The starting design is a 78-residue minibinder made of three helices, set against a pyridoxamine 5'-phosphate oxidase family protein from Streptomyces. The binding effects described here are plausible, but they and the structures behind them are computed, not measured.

Target sequence: MENRPVGSAAVAPAGPTPRRRTEEIGTEEALRLLGTVGLGRIVFTRHALPAVRPVNHLLDDGDIIVRVQDGSTLAALLTAPDSPDVVVAYEADAIDPDTRLGWSVVATGYASAVTDPTELNHYAQRLKSWADAPPSGAVRIRPGVVTGFRLRAVNS

Starting binder sequence: NVLTEEELLESKIREKLREFKEEIERRLENGESLNSPSLQRMMVELAISLIVFYRIFGKPPPFFEEILEIFKFYAKLQ

Predicted structure:
Amino acid sequence: MENRPVGSAAVAPAGPTPRRRTEEIGTEEALRLLGTVGLGRIVFTRHALPAVRPVNHLLDDGDIIVRVQDGSTLAALLTAPDSPDVVVAYEADAIDPDTRLGWSVVATGYASAVTDPTELNHYAQRLKSWADAPPSGAVRIRPGVVTGFRLRAVNS
Amino acid sequence: NVLTEEELLESKIREKLREFKEEIERRLENGESLNSPSLQRMMVELAISLIVFYRIFGKPPPFFEEILEIFKFYAKLQ
């Protein structure tokens, strides 16, 4: 479903208890939206507990590329040689703090370290759209399931 | 009955919690390993759903402590 037209008045929530409704969005639109922002949070398992890290990302041909610091817990998890099945969830959103409208996208899939130096150099160049940082590692998340929703005003 | 969007999301998260608990119990009863990608997927999906809930509503769901307890329980069994 296409977003409401740009600049068109979505009816603002009315009354003292403003309401929002969720509208599910398809996988293709969810990935596109995720690619319009550069900050999210990754959830992974460490010692059988969920660990959560805010990270910068970009999309590359449907994969989510996440920058990590060398020596970080996430980097250590993914350089372990013994599991091709590192399961993660990733979330990114854009929710306007004033209207409280926008969208949220979750991708669940498998993560692996980017080890090819040519790929690392390409992502390092694109890191200029992220935060300034010294050379660091990258993680590739291959989405298996991508879901998302929009937060819209009740009267829209 | 018409659920609010908040109650609807709470219900979906509670369903994920129930499924996670049930799968842990099923594996224990059958002597199966709890170190599996499917349980890890359920756990990370449950955890991230809490994050999404907080991003939308500015508060945890009312059963947040129950989720923390099941995470601790699962971790102790490893």

The binder lay across a surface built mostly from target strands, with a few loop residues at its edges. Helix 2 made most of the contacts. Its M43 and A47 met a patch around target T45, L49 and P50, while V44 and I48 faced target V43, V88 and A89. Farther along, V52 and I56 reached target F149, and R55 formed a salt bridge with target D93. Helix 1 contributed E5, beside target R21 and T22, and K12, paired with target E24. Helix 3 covered the rim at target A48, L49 and P50 with F71, Y74 and A75. This design was the first incumbent.

## V44W + E45H

These substitutions changed neighbors on helix 2. V44 packed against target V43, F44, V88 and A89; E45 packed against target T108 and hydrogen-bonded to it. The double mutant ranked far lower, so the incumbent stayed. W44 kept most of its hydrophobic neighbors and gained a hydrogen bond to target T45, but H45 was left with only a marginal contact to T108. Binder I48 also lost target A89 and Y90. The bulk of tryptophan may have disturbed the fit, though the pair cannot be separated.

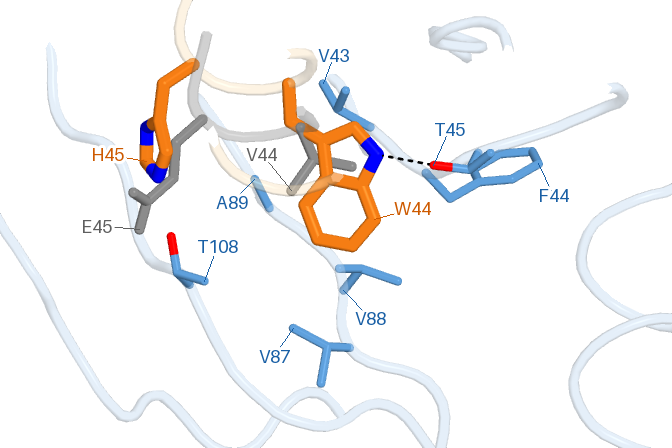
Binder V44W + E45H, with the old side chains gray, the new ones orange and target residues, including V43, F44, V88 and T108, blue. In every panel, a dashed line is a polar contact in that particular model; the text goes by what most predictions agree on, which may be fewer bonds.

## V52N

V52, on helix 2, packed against target E91 and F149. With asparagine there, the mutant was predicted to rank far lower, and the incumbent was kept. The modelled complex did not settle into a dependable arrangement, so N52's contacts cannot be read. A likely reason is that a polar amide replaced a hydrophobic side chain beside F149.

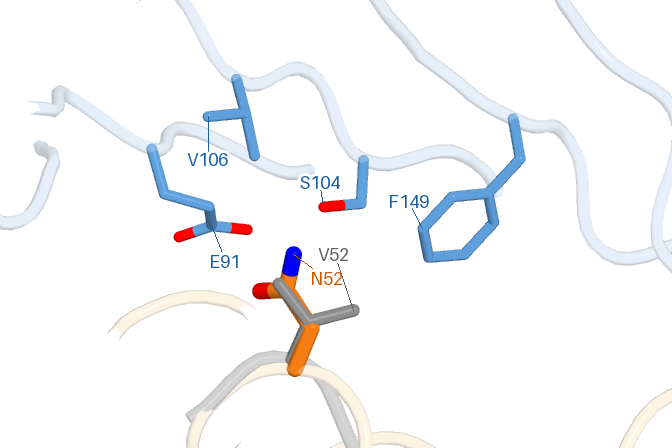
Binder V52N beside target E91, S104, V106 and F149.

## V44S

Here V44, in its hydrophobic setting of target V43, F44, V88 and A89, became serine. Far lower was the predicted rank, and the incumbent did not change. Again the model gave no placement firm enough to interpret. Serine is smaller and more polar than valine, which probably suited these neighbors poorly.

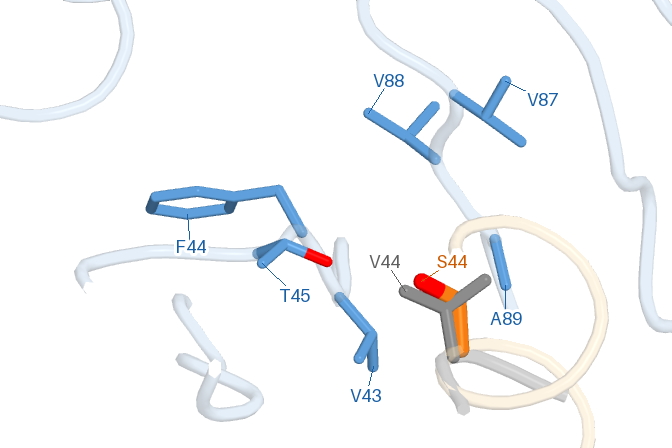
Binder V44S beside target V43, F44, T45, V87, V88 and A89.

## V44E

The same valine was next replaced by glutamate, putting a negative charge where V44 had packed against target V43, F44, V88 and A89. This mutant also ranked far lower, leaving the incumbent in place. E44 did find partners, hydrogen-bonding to both the backbone and the side chain of target T45 while packing on V43, F44, V87 and V88. Those bonds probably did not repay the cost of placing a charge among hydrophobic residues.

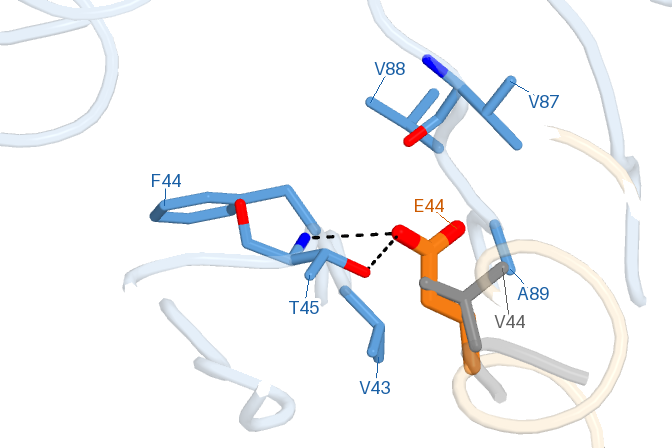
Binder V44E beside target V43, F44, T45, V87, V88 and A89.

## V52W

V52 was tried again, this time as tryptophan, a far larger side chain to fit beside target E91 and F149. The mutant ranked far lower than the incumbent, which was retained. No reliable pose emerged, so the new contacts are unknown. Tryptophan keeps the hydrophobic character that asparagine lacked, so size is the likelier problem here.

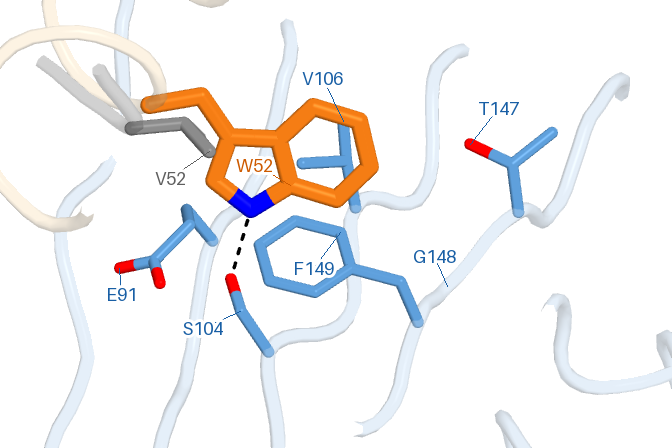
Binder V52W beside target E91, S104, V106, T147, G148 and F149.

## I56T

I56 sits near the end of helix 2. Its side chain packed on target F149 and L151, and its backbone hydrogen-bonded to target R20 and R100. The threonine mutant ranked lower, and the incumbent held. Both backbone hydrogen bonds survived, as did the contact with L151, but the one with F149 was gone. The smaller, more polar side chain probably gave up some hydrophobic contact.

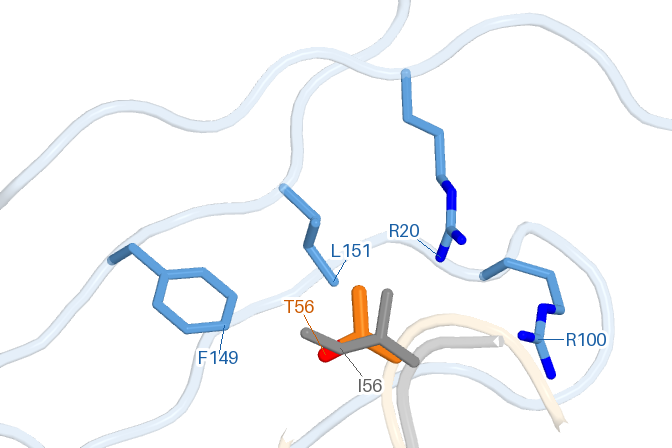
Binder I56T beside target R20, R100, F149 and L151.

## M43W

M43 packed against target T45, A48, L49 and P50, and the substitution put a large aromatic ring in its place. The prediction placed this mutant far lower, so the incumbent remained. Its pose was too uncertain to show what W43 touched. Tryptophan may simply have been too bulky for a position that had held a slender, flexible methionine.

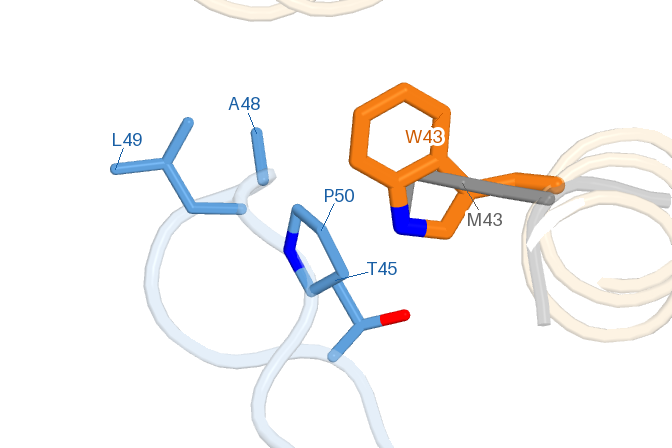
Binder M43W beside target T45, A48, L49 and P50.

## E5N + A75S

This mutant paired a helix 1 substitution with one on helix 3. E5 packed on target R21 and hydrogen-bonded to T22; A75 packed on target A48 and L49. Together the changes ranked lower, and the incumbent was not replaced. N5's side chain hydrogen-bonded to the backbone of target R20 and packed on R21 and T22, while S75 kept both of its predecessor's contacts. Losing a negative charge near the target's arginines may have hurt, but the serine cannot be cleared of blame.

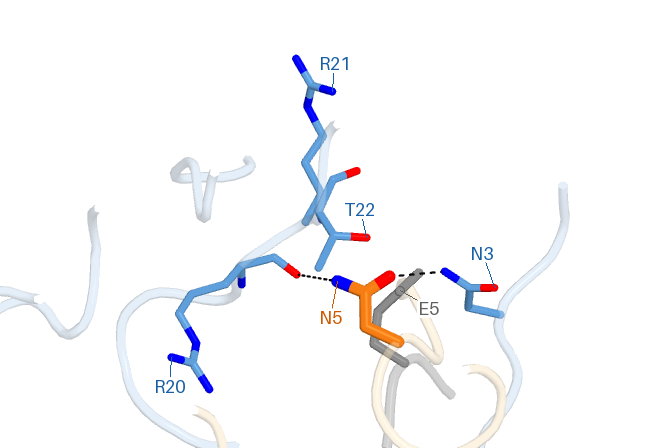
Binder E5N beside target N3, R20, R21 and T22.

## E5R + M43L

E5, next to target R21 and T22, became arginine, and M43, over target T45, A48, L49 and P50, became leucine. The combination ranked lower; the incumbent carried on. R5 packed on target R20, T22 and L151, but its positive charge lay close to that of R20. L43 kept T45, L49 and P50 and lost A48. Repulsion between the arginines is a reasonable suspect, although leucine's share is unknown.

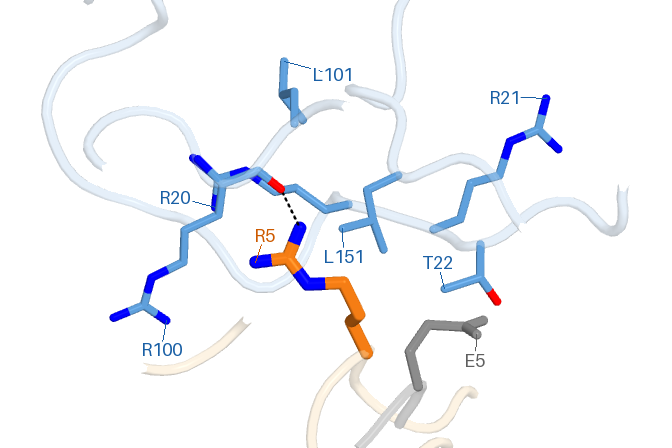
Binder E5R beside target R20, R21, T22, R100, L101 and L151.

## E45A + F71I

E45 packed on target T108 and hydrogen-bonded to it, while F71 on helix 3 packed on target P50. With alanine and isoleucine in their places, the mutant ranked far lower, and the incumbent stood. A45 made no lasting contact with the target, whereas I71 still packed on P50. Binder R41 also lost its packing on T108. The missing E45 hydrogen bond probably contributed, but the trial does not isolate it from the loss of the aromatic ring.

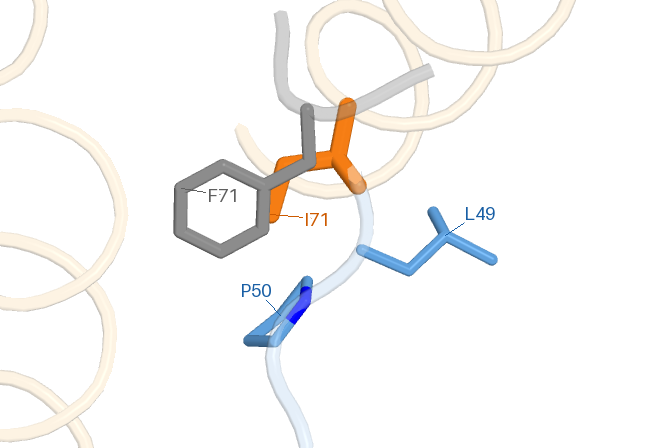
Binder F71I beside target L49 and P50.

## A47G

A47 is a small residue on helix 2 that packed on target P50. Glycine removed its only side-chain carbon. The mutant was predicted to rank far lower, and the incumbent was unchanged. G47 no longer held a steady contact, and far away on helix 1, E5 lost both target R21 and T22. Glycine also tends to loosen helices, which could explain why so small a substitution had such wide effects.

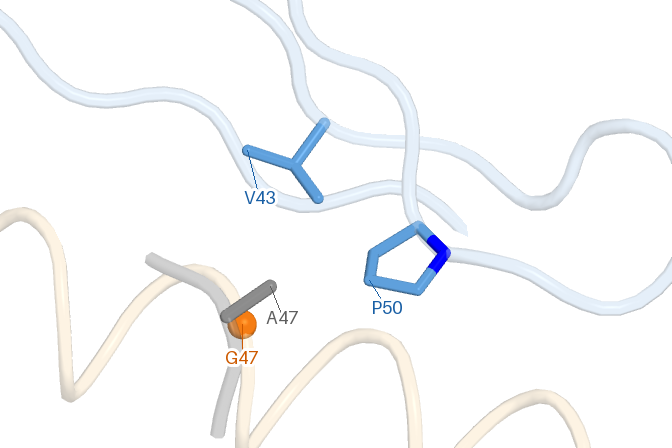
Binder A47G beside target V43 and P50.

## A47E + I56V

A47 packed on target P50; I56 packed on target F149 and L151, with backbone hydrogen bonds to R20 and R100. Glutamate and valine replaced them. This mutant ranked lower, so neither substitution was carried forward. E47 actually touched more of the target, packing on V43, P50 and V52, and V56 reproduced every contact of I56. The contact list therefore does not explain the drop. A charge among hydrophobic neighbors is one possible cause.

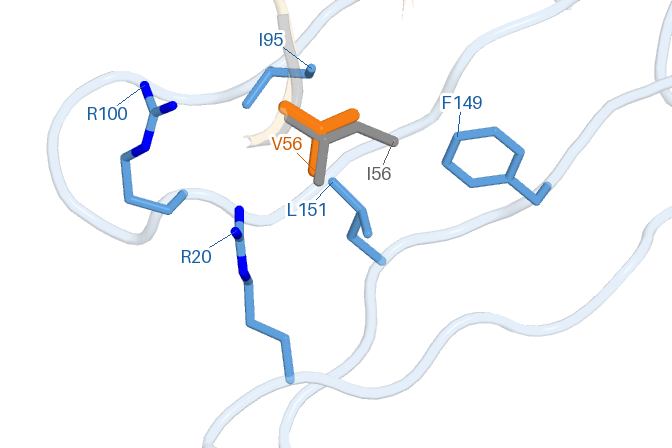
Binder I56V beside target R20, I95, R100, F149 and L151.

## I48A

I48 was a broad hydrophobic contact on helix 2, packing on target V43, A89, Y90, E91 and V106. Alanine cut it back to a single methyl group. The mutant ranked higher and became the new incumbent, carrying I48A. A48 touched only target V106, but binder E5 moved from R21 and T22 to a salt bridge with target R20, and binder I51 gained E91. The smaller side chain may have let the binder settle more favorably, despite the contacts it gave up.

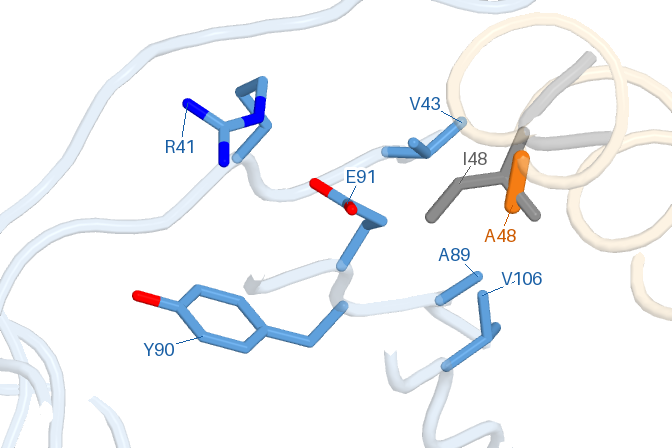
Binder I48A beside target R41, V43, A89, Y90, E91 and V106.

## E5D + M43V

Both substitutions were added to I48A. In that incumbent, E5 packed on target R20 and T22 and formed a salt bridge with R20; M43 still packed on target T45, A48, L49 and P50. The double mutant ranked higher, and both changes joined the incumbent. D5's side chain hydrogen-bonded to the backbone of target R21 and T22, replacing the salt bridge. V43 kept only T45 and P50, while binder Y74 picked up target A48. The shorter acid kept its negative charge near the arginines, which may have helped, but the gain belongs to the pair.

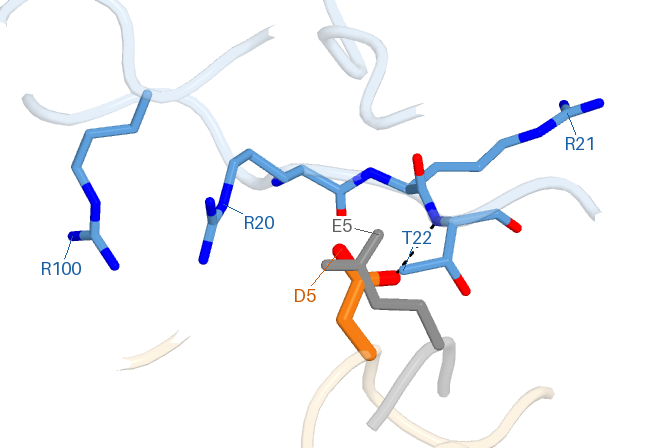
Binder E5D beside target R20, R21, T22 and R100.

## E10Q

E10, on helix 1, had no steady contact with the target. Swapping it for glutamine removed a negative charge at nearly constant size. The mutant ranked level with the incumbent, which was kept. Q10 made no steady contact either, consistent with a position outside the interface.

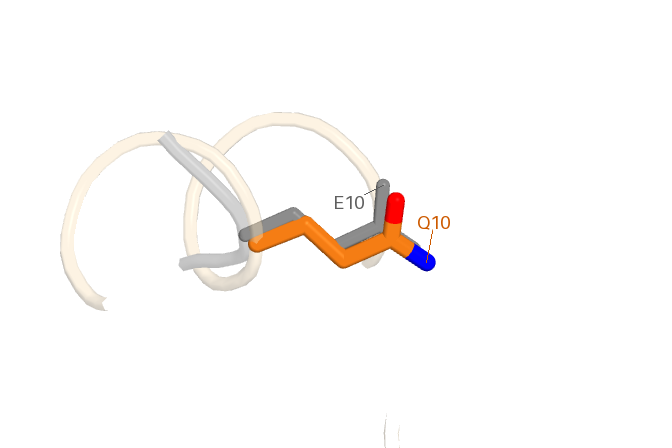
Binder E10Q, with no target residue close enough to be drawn.

## N1M

N1 lies in the loop before helix 1 and made no steady target contact. Methionine gave it a longer, hydrophobic side chain. There was no real change in rank, and the incumbent continued. M1 found nothing to hold. Binder R55 lost its packing on target D93, without a visible effect on the prediction.

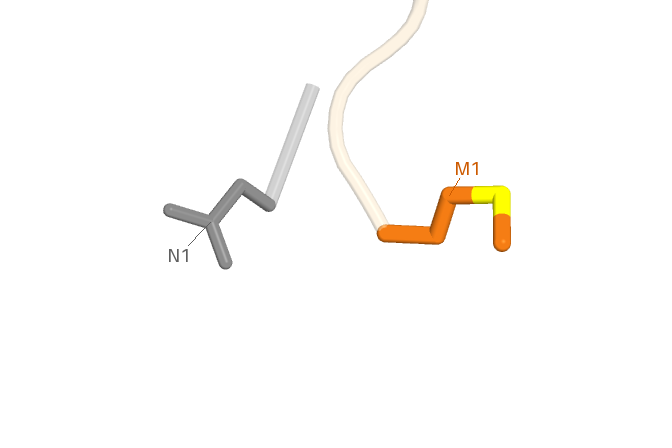
Binder N1M, with the old binder laid onto the new pose and no target residue close enough to be drawn.

## V44L

V44 was still packing on target V43, F44, V88 and A89 when leucine, one carbon larger, took its place. The mutant ranked lower, and the incumbent kept its valine. L44 reached target T45 and V87 but lost A89. Nearby, binder V43 lost T45, and E45 lost its hydrogen bond to T108. Even modest extra bulk seems to have upset neighboring contacts.

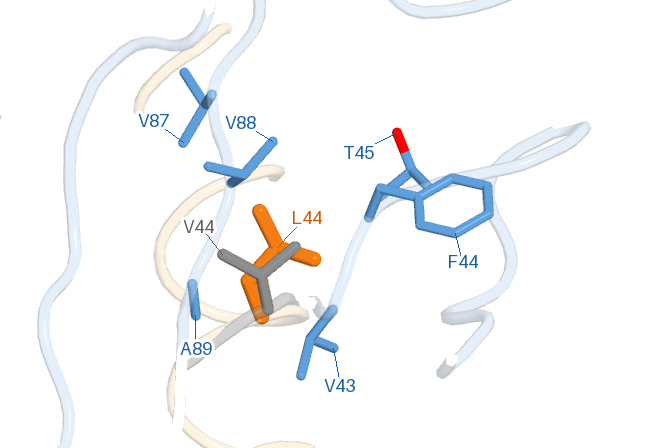
Binder V44L beside target V43, F44, T45, V87, V88 and A89.

## N1H

The loop residue N1, still without a steady partner on the target, was changed to histidine. The result was about even with the incumbent, so the sequence stayed as it was. H1 made no steady contact, and the likely explanation is again distance from the interface.

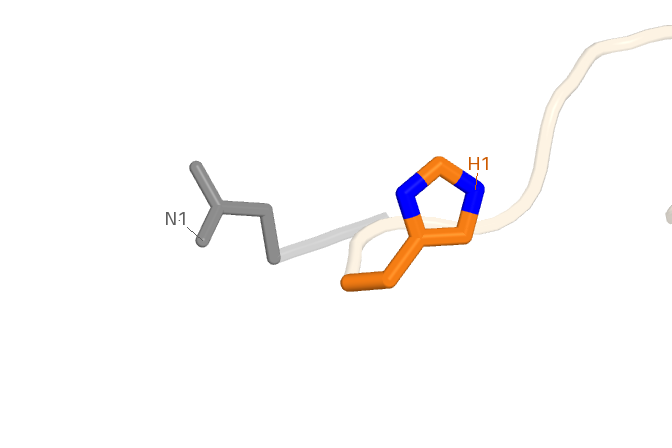
Binder N1H, with the old binder laid onto the new pose and no target residue close enough to be drawn.

## R55H

R55, on helix 2, packed on target D93 and formed a salt bridge with it, despite lying near the like charge of target R41. Histidine took its place. The mutant ranked far lower, and the incumbent was retained. H55 hydrogen-bonded to D93, and binder V52 and I56 both gained packing on target F149, but the salt bridge was gone. Arginine's full positive charge probably matched D93 better than histidine, which is often neutral.

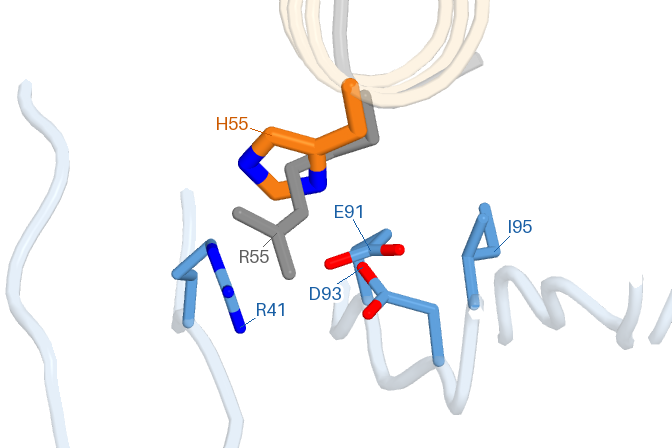
Binder R55H beside target R41, E91, D93 and I95.

## The best design and what this target wants

The overall best was the mutant carrying I48A, E5D and M43V, predicted to rank far higher than the starting design, with a confidently modelled interface.

Final binder sequence: NVLTDEELLESKIREKLREFKEEIERRLENGESLNSPSLQRMVVELAASLIVFYRIFGKPPPFFEEILEIFKFYAKLQ

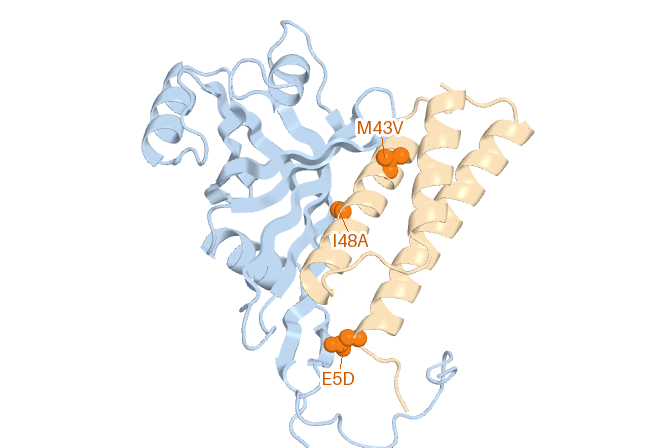
The whole final complex, with the target pale blue, the binder pale orange and the side chains that differ from the start shown as orange spheres.

The predictions favor a helix 2 with closely fitted, mostly small or medium hydrophobic side chains. Position 44 is the clearest case: valine suited target V43, F44, V88 and A89 better than serine, glutamate or leucine, and the tryptophan double mutant also fell. At 52, valine was favored over both polar asparagine and bulky tryptophan. At 56, isoleucine was favored over threonine; valine remains unresolved because it was tried only alongside A47E.

More contact was not always better. Alanine at 48 improved the predicted rank while touching less of the target. Alanine at 47 was favored over glycine, and glutamate there is doubtful. Position 43 should avoid tryptophan; valine is promising, but it arrived together with E5D.

Charge matters at the edges. Arginine at 55 is worth keeping opposite target D93. An acid at 5 suits the surroundings of target R20, R21 and T22, with aspartate present in the best design, though every substitution there was paired with another. Glutamate at 45 is a sensible partner for target T108, again on evidence from paired changes alone. The K12 salt bridge to target E24 persisted in the final model but was never tested by substitution.

Positions 1 and 10 tolerated the changes tried and offered no predicted gain. The better-supported advice is to protect the valines at 44 and 52 and the arginine at 55, keep 47 and 48 small, and avoid forcing bulk or charge into the hydrophobic center.